Researcher: The surface in question mixes charged side chains with hydrophobic ones, so a binder has to cover the greasy parts without leaving a buried charge unpaired. It belongs to an FtsK gamma domain-containing protein from Betaproteobacteria, and the binder is an antibody Fv.

Target: MIRGHDIDESIKGSRLDPLYQEARDLVLKGRHASISMVQRHLRIGYNHAARLLEAMEGDILGPQNASGVRQFLSTVTPPAAADRRTS

Starting design: VH: EVQLQQSGPELVKPGASVKISCKASGYTFTDYFMNWVKQSHGKNLEWIGLILPVYDTIRYNQKFKGKATLTVDKSSRTAYMELLSLTSEDSAVYYCARGRRYSHSMGVWGAGTTVTVSS VL: DIQMTQTTSSLSASLGDRVTISCRASQDIGFGLHWYQQKPDGTVNLLIFYTDDLESGVPSRFSGSGSGTDYSLTISNLEQEDIATYFCQQSFDDPDTFGGGTKLEIK

The two are predicted to dock like this:
């Protein structure tokens, strides 16, 4: 089907994306909004991963700050085992 | 219940090809990674590659490029792996395994398909 | 490729024992480590994903731990049904790779 690409673009990277929940859980496990981490674990392209992280704004992440970083919303408790690096 | 039903055992001659099927049920086929794994002599597990049917994404372990070809038929919810130019080193049990929804781990495995390449 | 090493290929233990199975990665793999159980009949089950997350339906006597390059699967209160071969697998970087397996037997 040559036009499946158009259908994929309508939900790709949105909260309706089949990969949204997996990306969300990766961000929670890793305790930061890393495009490269999502790319690696889901084996998807940069833009797809970036859109998934953008879609998490208002769900588990806040808006980008001046440095381009997104913080977890104050209502989110990251998994206890996620911090592999102290400090 | 999620199930992956693999095709039966194959006995083939060196130089031939074989196509193994993995029919999925109990979940939305297009939304999960489908992986293929080789097990040699009941011990060594090797990841062959994966496909994500919703985006027609295919990734191969470079070791298996040219050896394995992964395809899907979305309408029959069936994944396929074709092995080319078979040698005795291709004799193994081959598994299809669906990725877990929240991780790239392999949460559901088929029962395996034994391929025996005999001279 | 990231090499996964399970130095212990075979392990014997008694029912009720606490058993620890080790897995070492050739480089830091973060939380990207998973554990599988392969029963003698060939059935493969996911036990632990992302280092220490228990798969649904898996008994709580199974647990995972580790970080960096060193990871462990622990079975507390070993039961007869735990006779199997246990494999670690990393998904941190392409290609996915598995350890060589640790066969657990009841003595």
């Amino acid at each position: 089907m040559i036009r499946g690409h158009d259908i994929d673009e309508s939900i790709k990277g949105s909260r309706l994306d089949p990969l949204y929940q997996e990306a969300r859980d990766l961000v929670l496990k890793g305790r930061h909004a890393s495009i490269s981490m999502v790319q690696r674990h889901l084996r998807i392209g940069y833009n797809h991963a970036a859109r998934l992280l953008e879609a998490m704004e208002g769900d588990i992440l806040g808006p980008q700050n001046a440095s381009g970083v997104r913080q977890f919303l104050s209502t989110v408790t990251p998994p206890a085992a996620a911090d592999r690096r102290t400090s | 219940e999620v199930q992956l039903q693999q095709s039966g055992p194959e006995l083939v001659k060196p130089g031939a090809s074989v196509k193994i099927s993995c029919k999925a049920s109990g979940y939305t086929f297009t939304d999960y990674f489908m992986n293929w794994v080789k097990q040699s002599h009941g011990k060594n597990l090797e990841w062959i590659g994966l496909i994500l049917p919703v985006y027609d994404t295919i990734r191969y372990n470079q070791k298996f490029k040219g050896k394995a070809t992964l395809t899907v038929d979305k309408s029959s919810r069936t994944a396929y792996m074709e092995l080319l130019s078979l040698t005795s080193e291709d004799s193994a049990v081959y598994y299809c395994a669906r990725g877990r929804r929240y991780s790239h781990s392999m949460g559901v495995w088929g029962a395996g398909t034994t391929v025996t390449v005999s001279s | 490729d990231i090499q996964m090493t399970q130095t212990t290929s075979s392990l014997s233990a008694s029912l009720g024992d606490r058993v620890t199975i080790s897995c070492r990665a050739s480089q830091d793999i973060g939380f990207g480590l998973h554990w599988y159980q392969q029963k003698p009949d060939g059935t493969v089950n996911l036990l632990i994903f992302y280092t220490d997350d228990l798969e649904s339906g898996v008994p709580s006597r199974f647990s995972g731990s580790g970080s960096g390059t060193d990871y462990s699967l622990t079975i507390s209160n070993l039961e007869q049904e735990d006779i199997a071969t246990y494999f670690c697998q990393q998904s941190f970087d392409d290609p996915d790779t598995f350890g060589g397996g640790t066969k657990l037997e009841i003595k």

Modeller: Every structure and binding outcome here is predicted from modelled complexes, not measured. Numbering runs sequentially along each chain. Binder residues carry VH or VL, and the rest are the target's.

Researcher: What does VH His104Tyr/VL Phe31Ser do?

Modeller: Predicted binding is weaker. VH His104, in CDR-H3, hydrogen-bonds to Arg43, while VL Phe31, in CDR-L1, lies across Leu26, Lys29, Gly30, Met37 and His41. Serine probably cannot cover that patch, but the variant has no reliable placement, and either edit could be responsible.

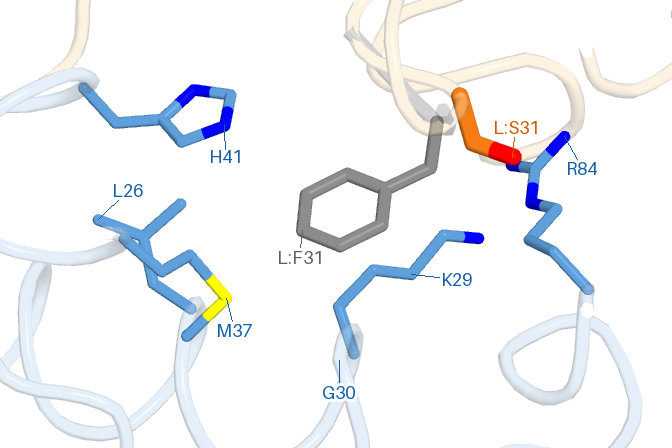
VL Phe31Ser on the earlier pose near Leu26, Met37 and His41, with the old side chain gray, the new one orange and target residues blue. Only one of the repeated predictions is pictured each time, with dashes for its possible hydrogen bonds; some don't hold up in repeat predictions, and the text doesn't count them.

Researcher: And VL Asp94Tyr, in CDR-L3?

Modeller: It comes out behind in the prediction. The aspartate forms a salt bridge with Arg43, which neutral tyrosine cannot do. That is a plausible cause, though the new pose is uncertain.

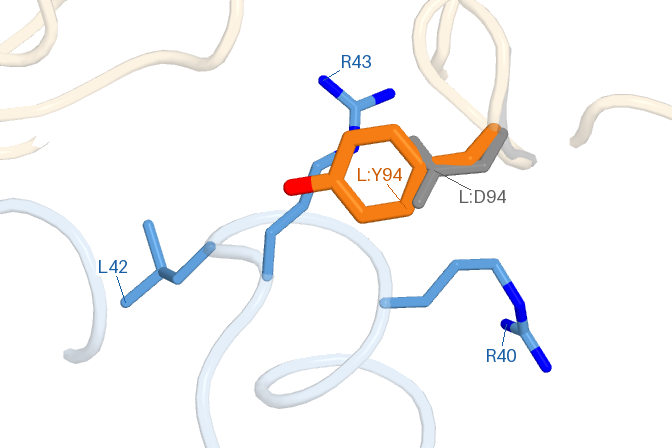
VL Asp94Tyr on the earlier pose, with Arg40, Leu42 and Arg43.

Researcher: What about VH Tyr55Phe/His104Phe?

Modeller: The modelled interface deteriorates. VH Tyr55, in CDR-H2, rests against Asp8, Lys12 and His48 and hydrogen-bonds to Asp17. Phenylalanine keeps a ring at both positions but lacks the polar groups for bonding to Asp17 or Arg43. With no dependable pose, the starting design stays.

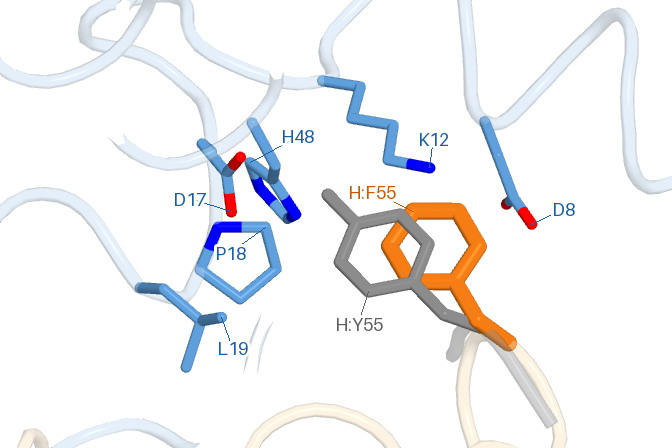
VH Tyr55Phe on the earlier pose, among Asp8, Lys12, Asp17 and His48.

Researcher: How does VH His104Ile/VL Ser91Gly fare?

Modeller: The modelled interface improves, making this the best design so far. VH Ile104 gives up the hydrogen bond to Arg43 but still leans on it. In CDR-L3, VL Ser91 only grazed His41 and Arg43, whereas the glycine's backbone hydrogen-bonds to Arg43. The pose shifts, pressing VH Tyr55 against Asp17 and loosening the contact of VL Asp94 with Arg43. The credit belongs to the pair.

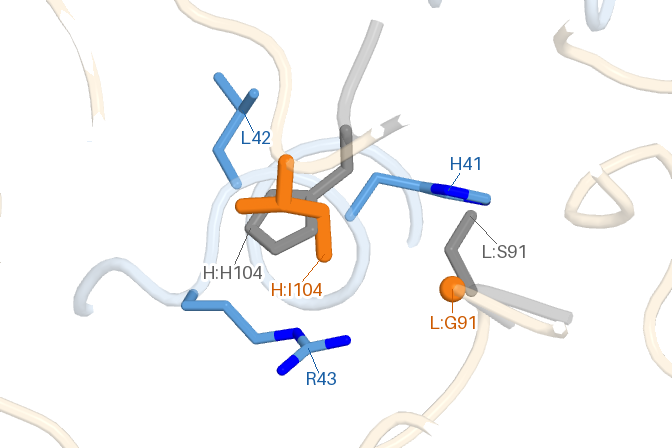
VH His104Ile/VL Ser91Gly beside His41, Leu42 and Arg43.

Researcher: From that design, what happens with VH Arg59Asn/VL Phe31Ser?

Modeller: It is much less likely to bind, by the model, and finds no clear pose. VH Arg59, in CDR-H2, lies against Arg43 despite their like charges. Asparagine removes that charge but has less reach, and serine again strips the ring from the Leu26 and Met37 patch. Both may cost packing.

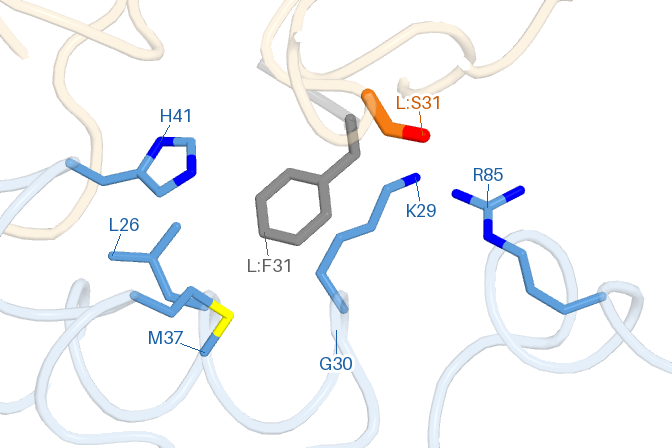
VL Phe31Ser on the earlier pose, facing Leu26, Lys29, Met37 and His41.

Researcher: And VH Ile104Ser/VL Asp93Glu?

Modeller: Predicted binding is far weaker. Serine offers Arg43 less nonpolar surface than isoleucine does. Glutamate lengthens a CDR-L3 side chain that just brushes Arg40 and Arg43. The placement is too uncertain to tell which matters.

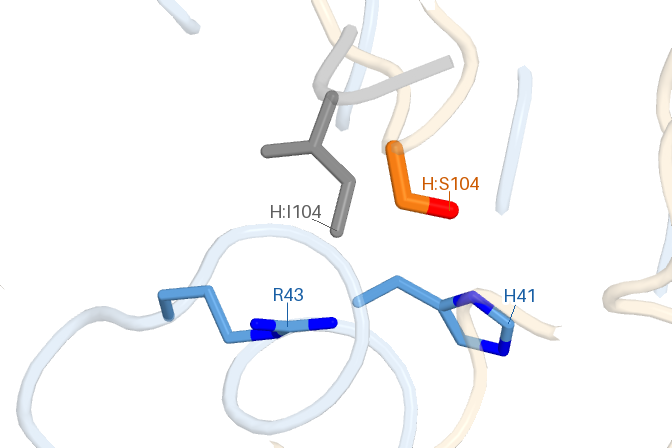
VH Ile104Ser on the earlier pose, near His41 and Arg43.

Researcher: What does VL Asp94Tyr do in this background?

Modeller: It falls far behind in the prediction, without a settled pose. The aspartate now only skims Arg43, so direct contacts hardly explain the size of the drop. Its negative charge may help near the arginine, or the ring may not fit.

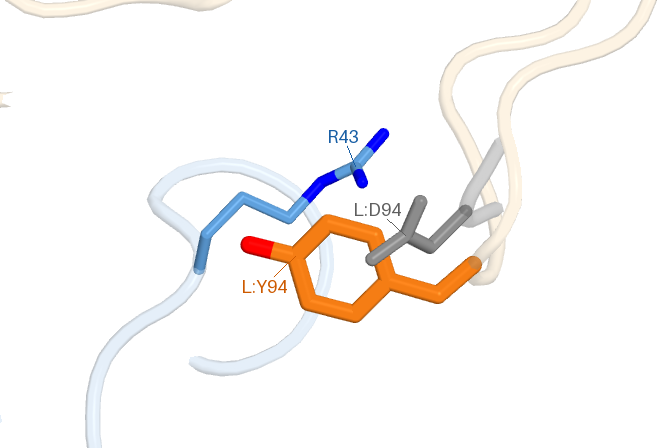
VL Asp94Tyr with Arg43.

Researcher: How about VH Val54Gly, in CDR-H2?

Modeller: The modelled interaction gets much weaker, and the binder's position becomes unclear. Valine sits against Pro18. Glycine removes that hydrophobic contact and may also make the loop floppier.

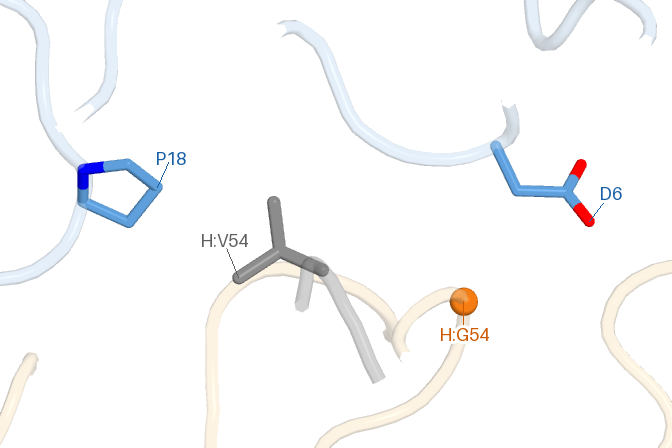
VH Val54Gly on the earlier pose, near Asp6 and Pro18.

Researcher: What comes of VL Phe31Trp/Asp52Ser?

Modeller: By the model, this variant is far less likely to bind. Tryptophan may be too large for the patch that phenylalanine covers, and serine cannot keep the salt bridge from VL Asp52, in CDR-L2, to Lys29. No trustworthy pose emerges to separate these explanations.

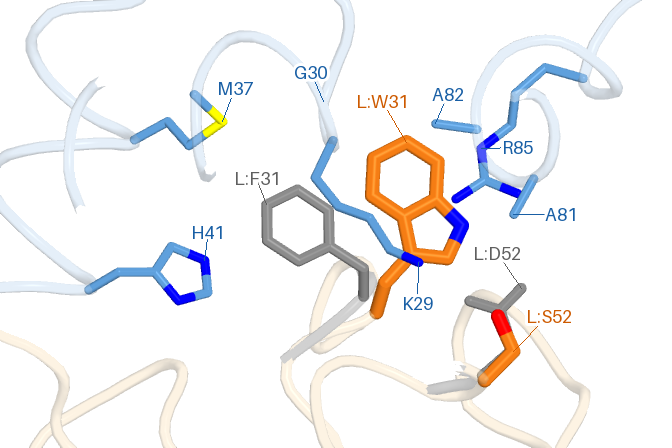
VL Phe31Trp/Asp52Ser on the earlier pose, with Lys29, Gly30, Met37 and His41.

Researcher: And VH Tyr102Gly, in CDR-H3?

Modeller: Predicted binding is much stronger, and this becomes the best design so far. The tyrosine only brushed Glu22, and glycine sits lightly by Pro18, Leu19, Glu22 and Leu42. The gains appear elsewhere. VH Arg100 forms a salt bridge with Glu22, VL Asp93 forms one with Arg40, and VH Arg59 hydrogen-bonds to the Arg43 backbone. Removing the ring, or freeing the backbone, probably lets the loops settle against the target.

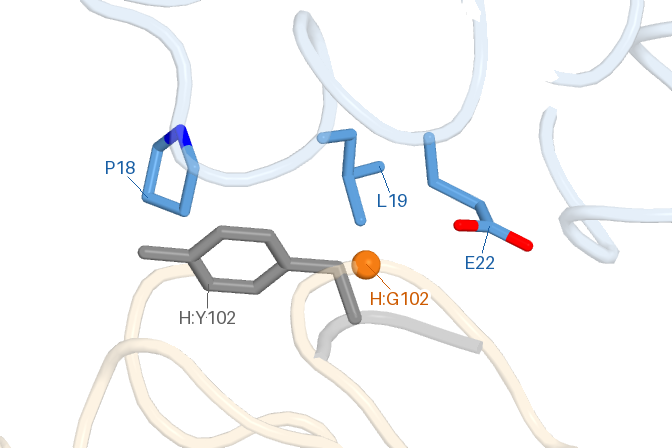
VH Tyr102Gly beside Pro18, Leu19 and Glu22.

Researcher: What does VH Phe33Tyr/Thr57Tyr do on top of that?

Modeller: The modelled interaction gets stronger, so both edits carry forward. In CDR-H1, VH Tyr33 keeps the ring against Leu19 and adds a hydrogen bond to the Leu42 backbone. In CDR-H2, VH Thr57 had no lasting contact, but tyrosine reaches Lys12, Ile44 and His48 and hydrogen-bonds to the lysine and histidine. A ring with a polar tip seems to suit these mixed surfaces, though neither edit appears alone.

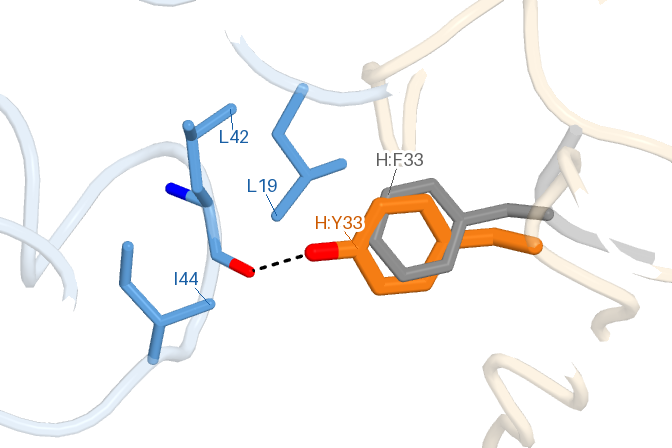
VH Phe33Tyr with Leu19, Leu42 and Ile44.

Researcher: How does VH Ile104Asn/VL Tyr50Val compare?

Modeller: The modelled interface deteriorates sharply, leaving no convincing pose. VL Tyr50, in CDR-L2, spans Glu22, Leu26 and Lys29, with a hydrogen bond to Glu22 and a backbone one to Lys29. Valine has neither its reach nor its hydroxyl, and asparagine makes the nonpolar contact at Arg43 polar. Either could hurt.

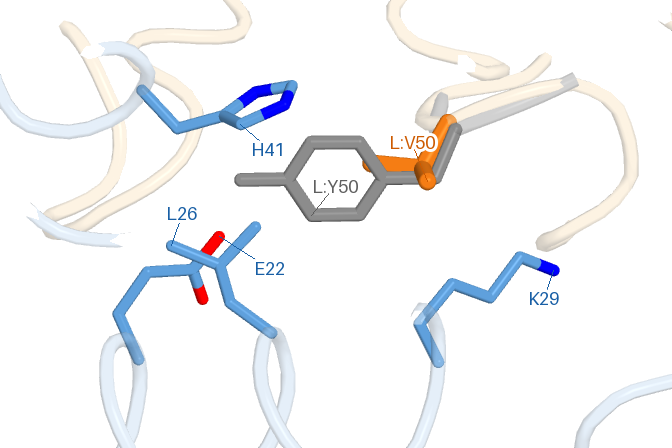
VL Tyr50Val on the earlier pose, near Glu22, Leu26 and Lys29.

Researcher: What about VH Gly102Pro/VL Gly32Leu?

Modeller: It comes out behind in the prediction, despite new contacts. Proline meets Leu19, and the CDR-L1 leucine presses on His41, which the glycine only grazed. His41 gains hydrogen bonds to VL Tyr50 and the VL Gly91 backbone, but loses its packing with VL Phe31. VL Gly91 also lets go of Arg43. The added bulk seems to displace more useful interactions.

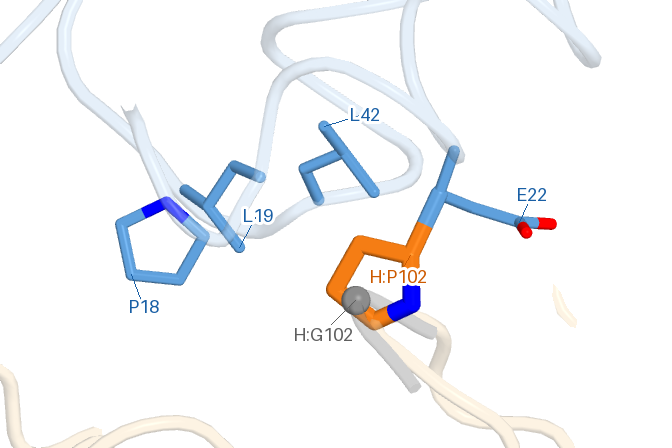
VH Gly102Pro among Pro18, Leu19, Glu22 and Leu42.

Researcher: And VH Tyr33Asp/Ser103Gly?

Modeller: Predicted binding is much weaker. Aspartate, a poor partner for Leu19, holds neither that contact nor the bond to the Leu42 backbone. In CDR-H3, VH Ser103 hydrogen-bonds to Glu22, which glycine hardly reaches. The pose shifts as well.

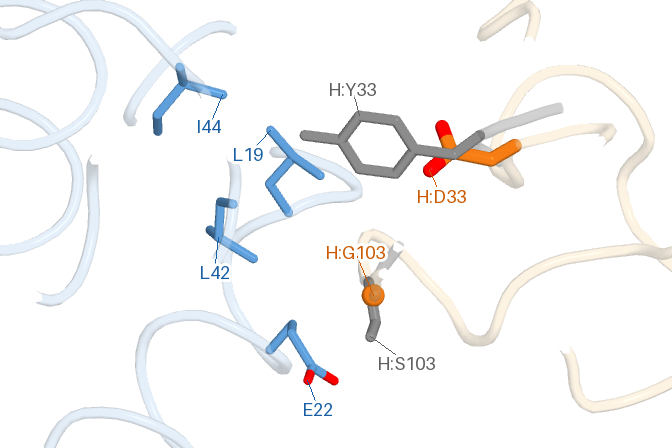
VH Tyr33Asp/Ser103Gly with Leu19, Glu22, Leu42 and Ile44.

Researcher: What happens with VL Gly32Asn/Phe92Arg?

Modeller: The variant lands far behind in the prediction, with its placement in doubt. VL Phe92, in CDR-L3, lies against Arg40, so arginine there would bring like charges together. Asparagine may also crowd His41.

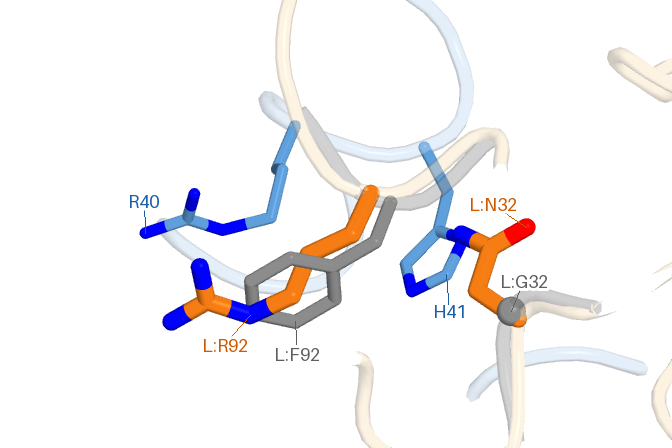
VL Gly32Asn/Phe92Arg on the earlier pose, near Arg40 and His41.

Researcher: Which design is best overall?

Modeller: The one carrying VH Phe33Tyr/Thr57Tyr/Tyr102Gly/His104Ile and VL Ser91Gly. Its predicted binding is far stronger than the starting design's, and its interface is modelled with confidence.

Final design: VH: EVQLQQSGPELVKPGASVKISCKASGYTFTDYYMNWVKQSHGKNLEWIGLILPVYDYIRYNQKFKGKATLTVDKSSRTAYMELLSLTSEDSAVYYCARGRRGSISMGVWGAGTTVTVSS VL: DIQMTQTTSSLSASLGDRVTISCRASQDIGFGLHWYQQKPDGTVNLLIFYTDDLESGVPSRFSGSGSGTDYSLTISNLEQEDIATYFCQQGFDDPDTFGGGTKLEIK

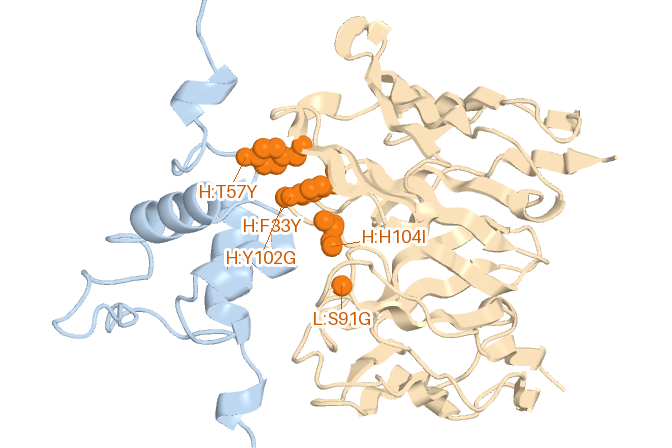
The whole final complex, with the target pale blue, the binder pale orange and side chains that differ from the start as orange spheres.

Researcher: So what does this target want from a binder?

Modeller: The predictions favor acids facing its basic residues: VL Asp52 and VL Asp53 at Lys29, VL Asp93 at Arg40, and VL Asp94 and VL Asp96 at Arg43. Arg43 also takes nonpolar contact from VH Ile104 and hydrogen bonds involving VL Gly91 and VH Arg59. Glu22 pairs with VH Arg100, VH Ser103 and VL Tyr50.

They favor phenylalanine at VL 31 over the Leu26 and Met37 patch and at VL 92 against Arg40, and tyrosines at VH 33, 55 and 57, where a ring can both pack and hydrogen-bond. Glycine is preferred at VH 102 and, less certainly, at VL 32 and 91.

The clearest things to avoid are tyrosine at VH 102 or VL 94, and glycine in place of VH Val54. Shrinking the contacting aromatics or crowding His41 also looks unfavorable, though that evidence comes only from paired edits.